Biochemist: What surface does the binder cover on this target, an endoglucanase from Clostridium?

Target sequence: MCIDVICAAFLHISHLDDFDISFLKEYLNIETNQIVENIITIMGASCRIQYRNIISNYLSSDNQNIVDAAEEALETLDFMVQQKER

Starting nanobody: QVQLQESGGGLVQAGGSLRLSCAASGNLPSRNIMGWYRQAPGKEREFVAGIRRSGFAMYADSVKGRFTISRDNAKNTVYLQMNSLKPEDTAVYYCAVYILLDPRTGTPTTYWGQGTQVTVSS

Predicted starting complex, target first:
């Protein structure tokens, strides 16, 4: 199963709480910019603070689409983590 | 410098519906999350729902399936459609705008409305 099909599946799932998505880290340095954007989006929507540092590294990317994806992912991650910690 | 004007609260019987509205004015940064919190007597304020400009919606578990958040970006207005209301939904509902000032450091700020009372009778 290709990584792009796996990313598409996760992007359509409204609840990631039961899924281990840590394997996606391995694809960040070897995939196309679109796959990287998708992985960053999934990590942001996961509401798991351990992905924050990984996502924030992409704020320095030369690709503006990746920077935009990282900013949106950090917004979602920080907002949702705050709400769950209450 | 963001001002929030809430409307739509009131008294409703259990099983009924209400629609809350909140208009934001002032210098609203383009990236923001608009949303709703509520506070029942004797309880801490709790998150209800939030929505990004893209339309991506987020909900507290207690309201999923009953409440729907939406927004009109042209009017900077957020809506909360509350269906199948229960007496435990009784609270003051607060409109809020969340802004992540610095994504790298995670520095947020939040603007609050004055609140609107929602009362659900059994």

Structural biologist: Mostly a helical face, where the target's acidic E71, E72 and E75 lie beside nonpolar L74, F79 and M80. The binder's CDR3 also reaches the target's R52, L59 and S60. Numbering is sequential along each chain, without an antibody scheme. All structures and binding outcomes here are computed predictions, not measurements.

Biochemist: What would you expect from the replacement G106D in the binder?

Structural biologist: Weaker binding, likely. G106, in CDR3, only grazes the target's R52 and D78. The mutant has no reliable pose, but an added carboxylate could plausibly repel D78.

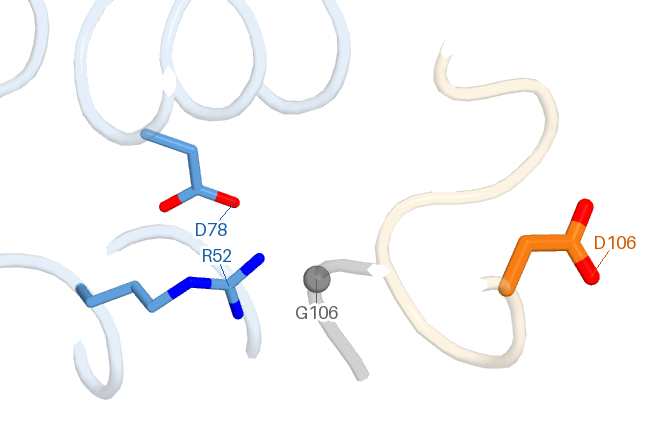
G106D overlaid on the parent's pose near target R52 and D78, with the old side chain gray, the new one orange and target residues blue. These views use one predicted model apiece and draw its polar contacts as dashes; a bond that most other predictions lack is treated as absent in the text.

Biochemist: How does M58A fare against the parent sequence, meaning the best so far?

Structural biologist: Far worse, by prediction. M58, in CDR2, rests against the target's F79 and M80. The mutant finds no convincing pose, and alanine is probably too short to cover that nonpolar patch.

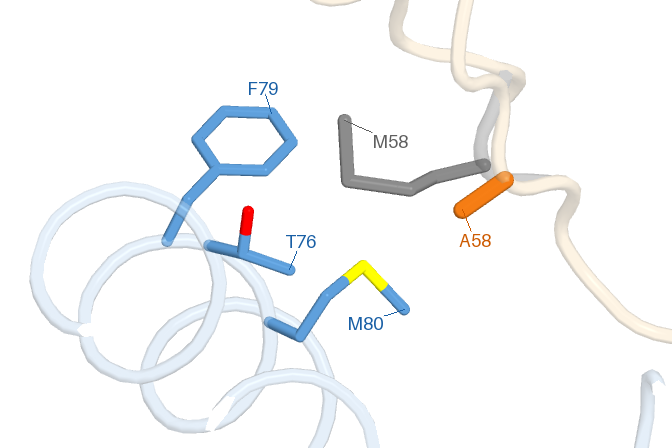
M58A overlaid on the parent's pose, with target T76, F79 and M80.

Biochemist: Is binding lost with Y98F and R104N together?

Structural biologist: Yes, predicted binding declines sharply. In the parent's CDR3, Y98 lies against target F79, while R104 touches target L59 and hydrogen-bonds to S60 and, through backbone, R52. Asparagine may lack the reach, but with two replacements and no dependable pose, I can't assign blame.

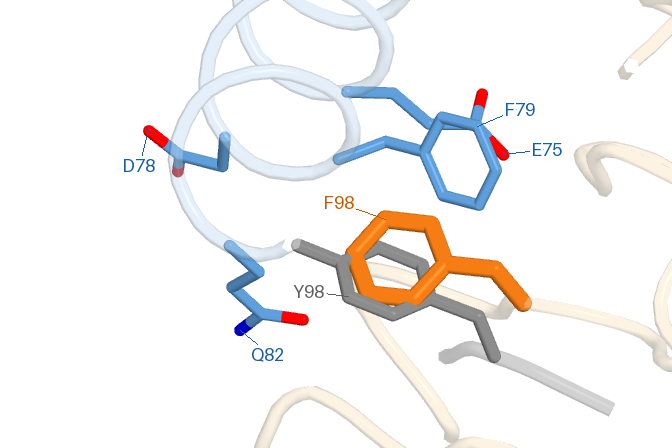
Y98F with target E75, D78, F79 and Q82.

Biochemist: Were the binder to carry I33F and Y98Q, how would it fare?

Structural biologist: Likely far worse than the parent, with no settled pose. I33, in CDR1, contacts the target's E75 and F79, so both replacements disturb partners of F79. Phenylalanine might crowd the site, or glutamine might cover the ring poorly.

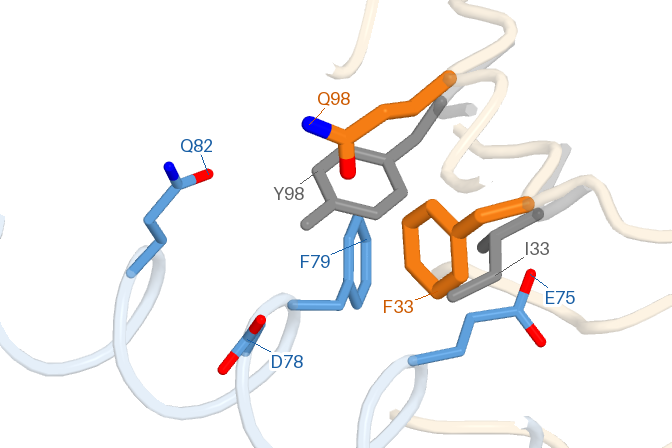
Y98Q and I33F overlaid on the parent's pose, with target E75, D78, F79 and Q82.

Biochemist: Does L100A damage the interface?

Structural biologist: Yes, binding likely suffers. L100, in CDR3, sits against the target's L74 and E75, and alanine keeps only E75. The binder shifts, losing backbone hydrogen bonds from its N32 to target E75 and its R104 to target R52. Leucine may help hold the loops in register.

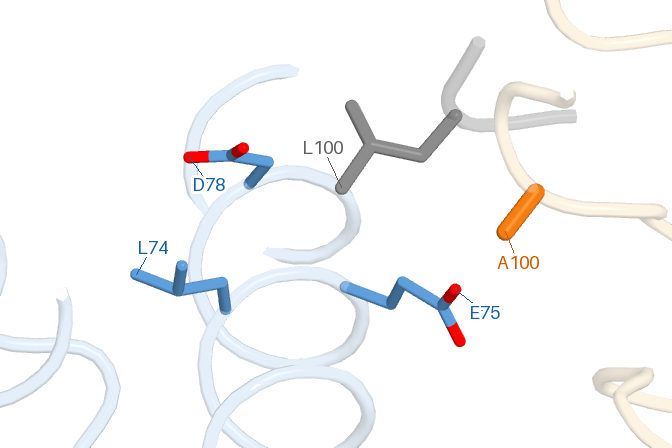
L100A with target L74, E75 and D78.

Biochemist: What would you expect from M58K?

Structural biologist: Weaker binding, likely, and the pose is uncertain. Lysine is about as long as methionine, but its charged tip presumably suits the target's greasy F79 and M80 poorly.

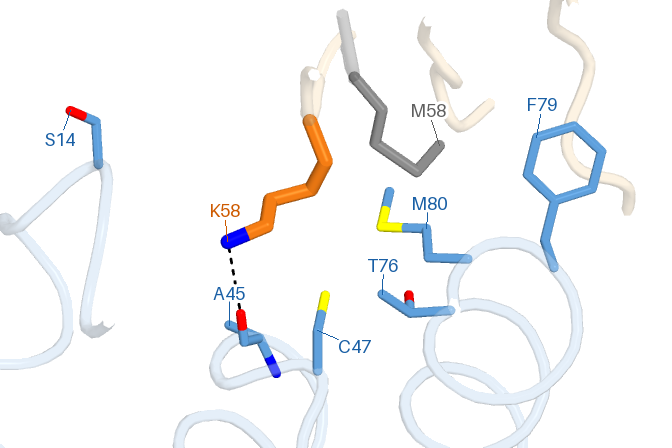
M58K with target S14, A45, C47, T76, F79 and M80.

Biochemist: How does P108T compare with the parent?

Structural biologist: It is predicted to fare better, and this mutant becomes the parent sequence. The CDR3 proline just brushes target Q82, and threonine makes no lasting contact, so contacts don't explain the gain. Perhaps removing the proline lets the loop relax.

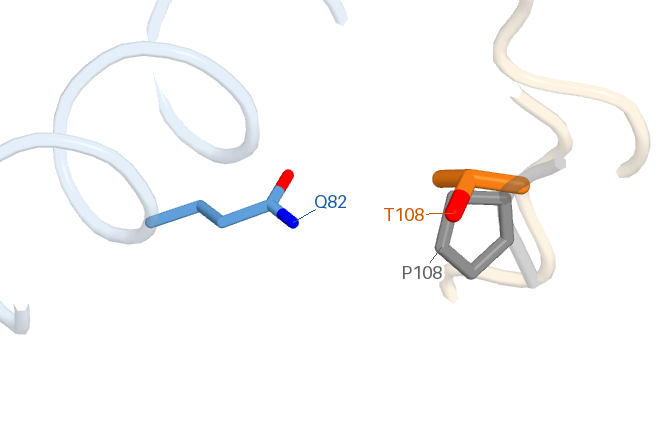
P108T with target Q82.

Biochemist: Is binding lost with R31F and L100M?

Structural biologist: Yes, it drops steeply in the prediction. R31, in CDR1, lies along the target's E71 and E75 and forms a salt bridge with E71. Phenylalanine merely touches E71. Methionine keeps leucine's contacts and adds target D78, so I suspect the missing charge, though neither replacement appears alone.

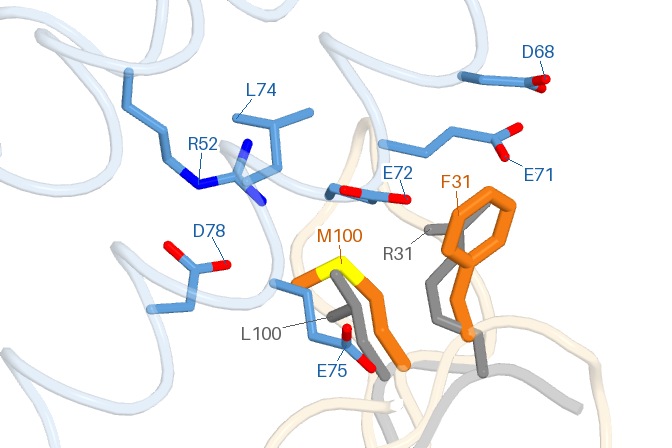
L100M and R31F with target R52, D68, E71, E72, L74, E75 and D78.

Biochemist: Were the binder to carry P103N, how would it do?

Structural biologist: Likely much worse than the parent, without a trustworthy pose. P103, in CDR3, leans on target L59 and makes a backbone hydrogen bond to target R52. Its rigid, nonpolar ring may present that backbone better than flexible, polar asparagine can.

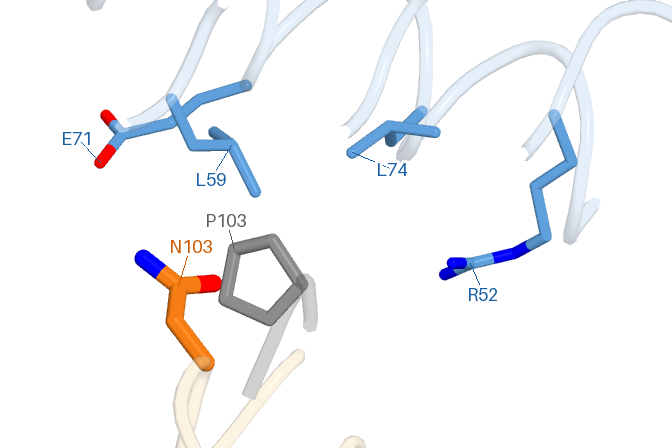
P103N overlaid on the parent's pose, with target R52, L59, E71 and L74.

Biochemist: Do I33Y and G106Y damage the interface?

Structural biologist: Yes, binding likely suffers badly, and no clear pose emerges. One large ring replaces the isoleucine beside target E75 and F79, and another replaces the glycine near target R52 and D78. Either might be too bulky.

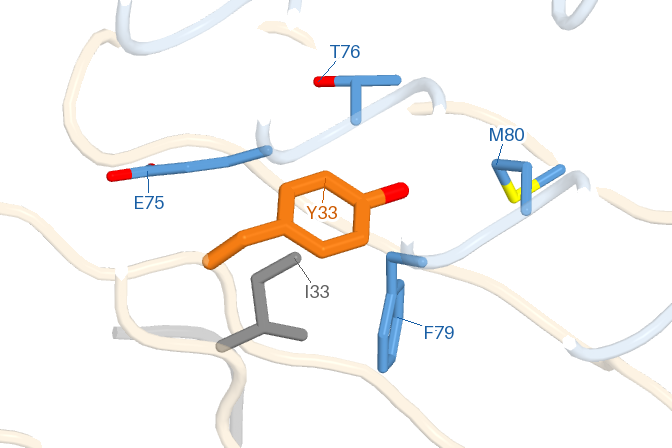
I33Y with target E75, T76, F79 and M80.

Biochemist: What would you expect from L100Y?

Structural biologist: Weaker binding, probably. Tyrosine keeps target E75, reaches D78 and hydrogen-bonds to the backbone of F79, but abandons L74. The binder's N32 and I33 also lose their hold on E75. As with alanine, fit against L74 seems to matter, and new contacts don't compensate.

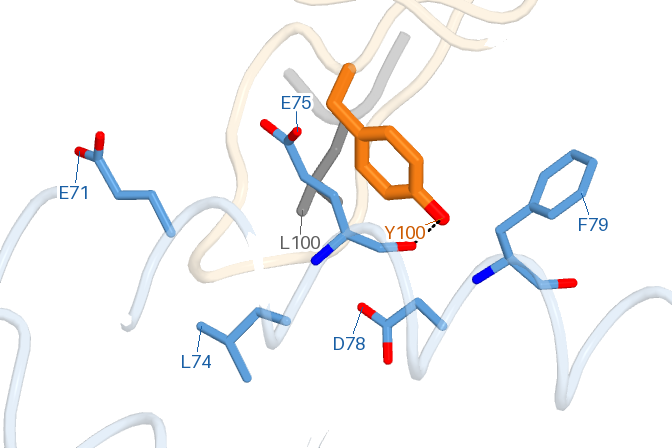
L100Y with target E71, L74, E75, D78 and F79.

Biochemist: How does F56Y fare?

Structural biologist: About equally in the prediction, so the parent stays. F56, in CDR2, skims target T76, and tyrosine skims both T76 and A45. The added hydroxyl apparently finds no partner.

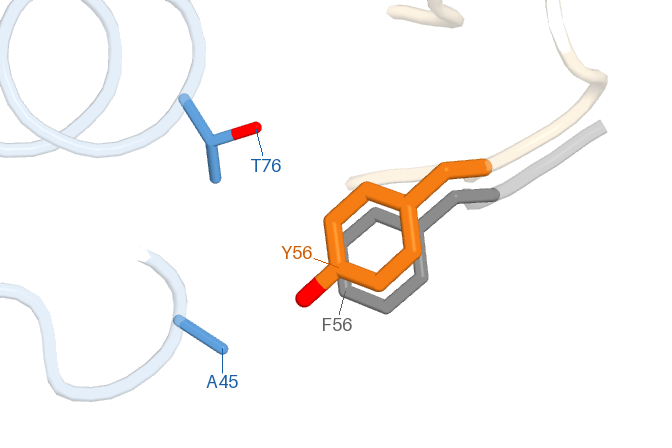
F56Y with target A45 and T76.

Biochemist: Is binding lost with I33M and L100V?

Structural biologist: Yes, a large decline is predicted. Methionine keeps target F79 but loses E75, and the shorter valine loses target L74. New polar contacts form elsewhere, but the binder's N32 and R104 give up hydrogen bonds to target E75 and S60. Keeping both side chains hydrophobic seems insufficient if their shapes change.

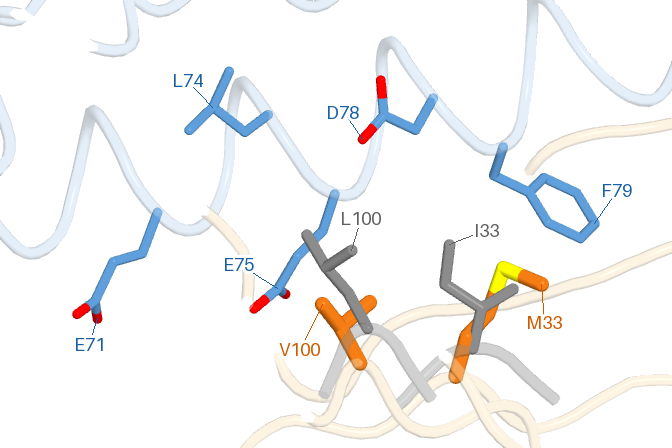
L100V and I33M with target E71, L74, E75, D78 and F79.

Biochemist: Were the binder to carry Y98W and T108N, how would it fare?

Structural biologist: Likely better, and both carry forward into the parent sequence. Where tyrosine lay only on target F79, tryptophan spreads across E75, D78 and F79 and hydrogen-bonds to Q82. N108 only glances off Q82. The broad indole is the plausible source of the gain, but the two replacements aren't separated.

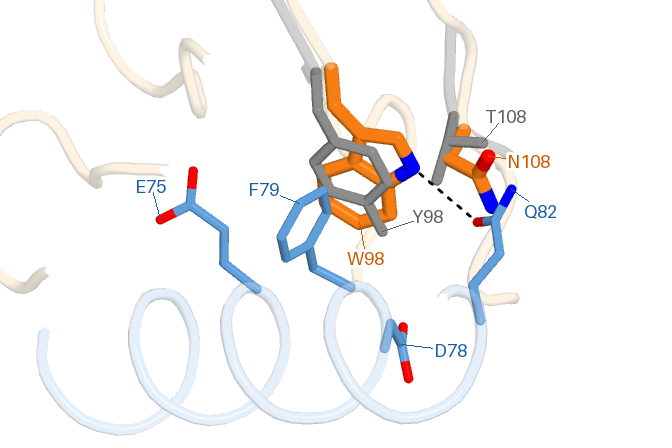
Y98W and T108N with target E75, D78, F79 and Q82.

Biochemist: Does R52N, in the binder's CDR2, damage the interface?

Structural biologist: No, it likely benefits binding, and it joins the parent sequence. Arginine hydrogen-bonds to target T76 and the backbone of E72. Asparagine bonds to E72, as the binder's S54 now does too, and its R31 also reaches E72. The smaller side chain may let its neighbors close in.

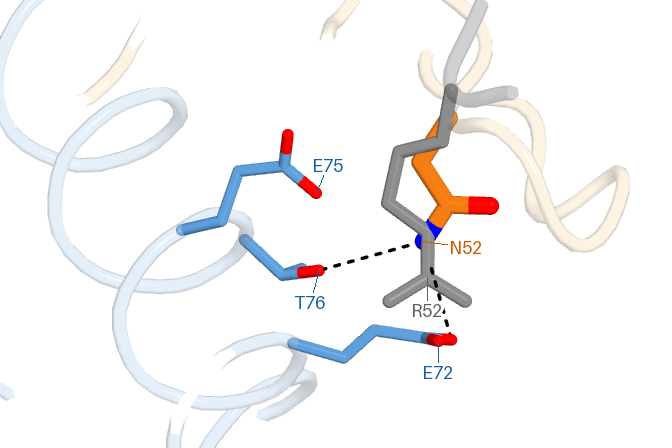
Binder R52N with target E72, E75 and T76.

Biochemist: What would you expect from W98Y with R104E?

Structural biologist: Much weaker binding, likely. Tyrosine retreats to target F79 alone, glutamate loses arginine's contacts with target R52, L59 and S60, and the binder shifts. The fall resembles that of the earlier mutant lacking R104, but that one also changed position 98.

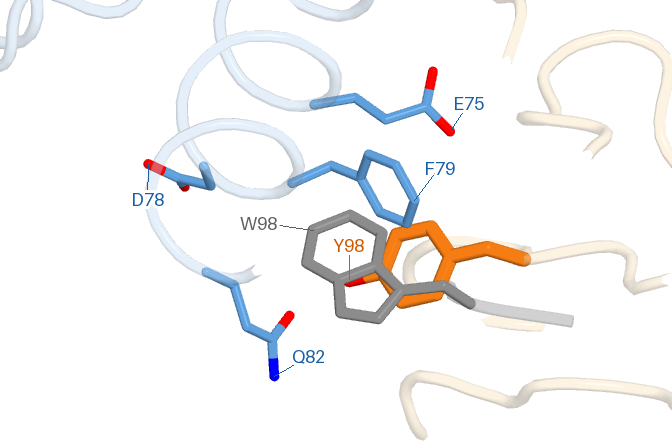
W98Y with target E75, D78, F79 and Q82.

Biochemist: How does the mutant with I33R and L100I compare?

Structural biologist: It fares far worse in the prediction. R33 keeps isoleucine's contacts and gains a salt bridge to target E75 and a hydrogen bond to T76. However, I100 misses target L74, and the binder's R31 and N32 let go of E75. Either replacement could be unsettling that arrangement.

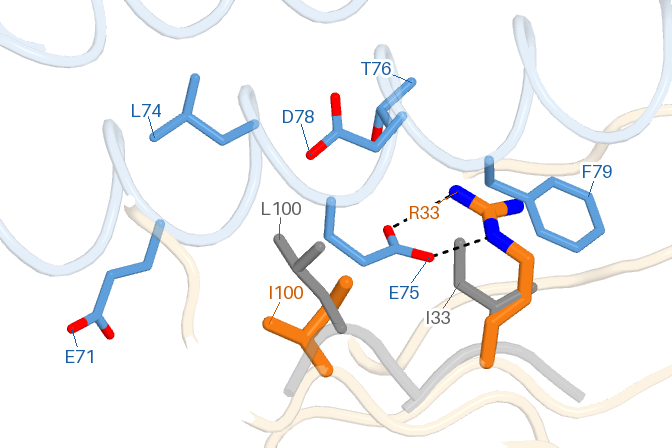
I33R and L100I with target E71, L74, E75, T76, D78 and F79.

Biochemist: Is binding lost with F56G and G106D?

Structural biologist: Yes, predicted binding declines. In this parent F56 rests on target A45 and T76, and glycine gives up both. D106 presses against the like-charged target D78, and the binder's R104 loses its backbone bond to target R52. Repulsion fits the result for G106D alone, though losing the ring may contribute.

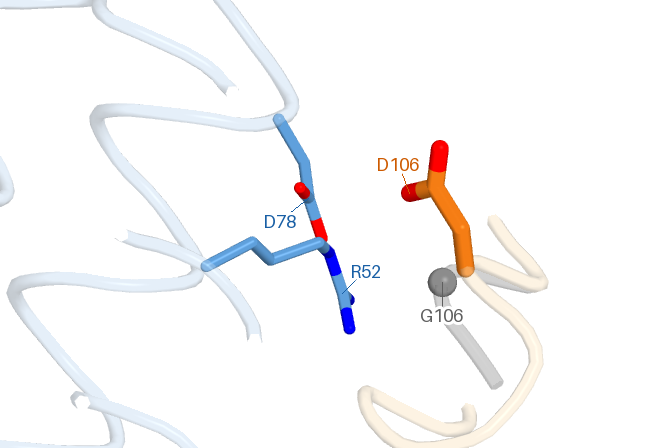
G106D with target R52 and D78.

Biochemist: Which design comes out best overall?

Structural biologist: The one carrying R52N, Y98W and P108N relative to the start. It is predicted to bind far better, with a confidently modelled interface.

Final sequence: QVQLQESGGGLVQAGGSLRLSCAASGNLPSRNIMGWYRQAPGKEREFVAGINRSGFAMYADSVKGRFTISRDNAKNTVYLQMNSLKPEDTAVYYCAVWILLDPRTGTNTTYWGQGTQVTVSS

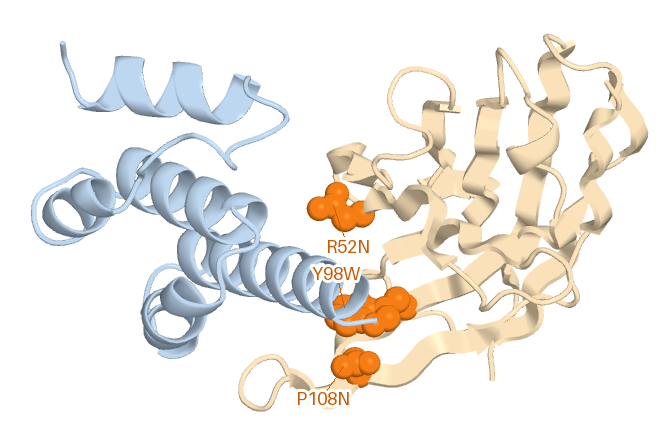
The final complex, with the target pale blue, the binder pale orange and side chains that differ from the start as orange spheres.

Biochemist: So what does this target want from a binder?

Structural biologist: The predictions favor close nonpolar cover for target F79, from the binder's I33, F47, M58 and W98, with leucine at 100 reaching target L74. Along the acidic stretch, they favor the binder's R31 pairing with E71 and E72, its small polar N52 and S54 bonding to E72, and its N32 backbone holding E75. At the edges, binder P103 and R104 hold target R52, L59 and S60, while framework Y37 and K64 bond to target Q83 and H15. Binder position 56 accepts phenylalanine or tyrosine, and 108 does better with threonine than proline.

They disfavor alanine or lysine at 58, alanine or tyrosine at 100, asparagine at 103 and aspartate at 106. Replacing R31, I33 or R104 also looks risky, though that evidence comes only from paired replacements. Extra contacts aren't worth chasing if they displace those already holding the binder in place.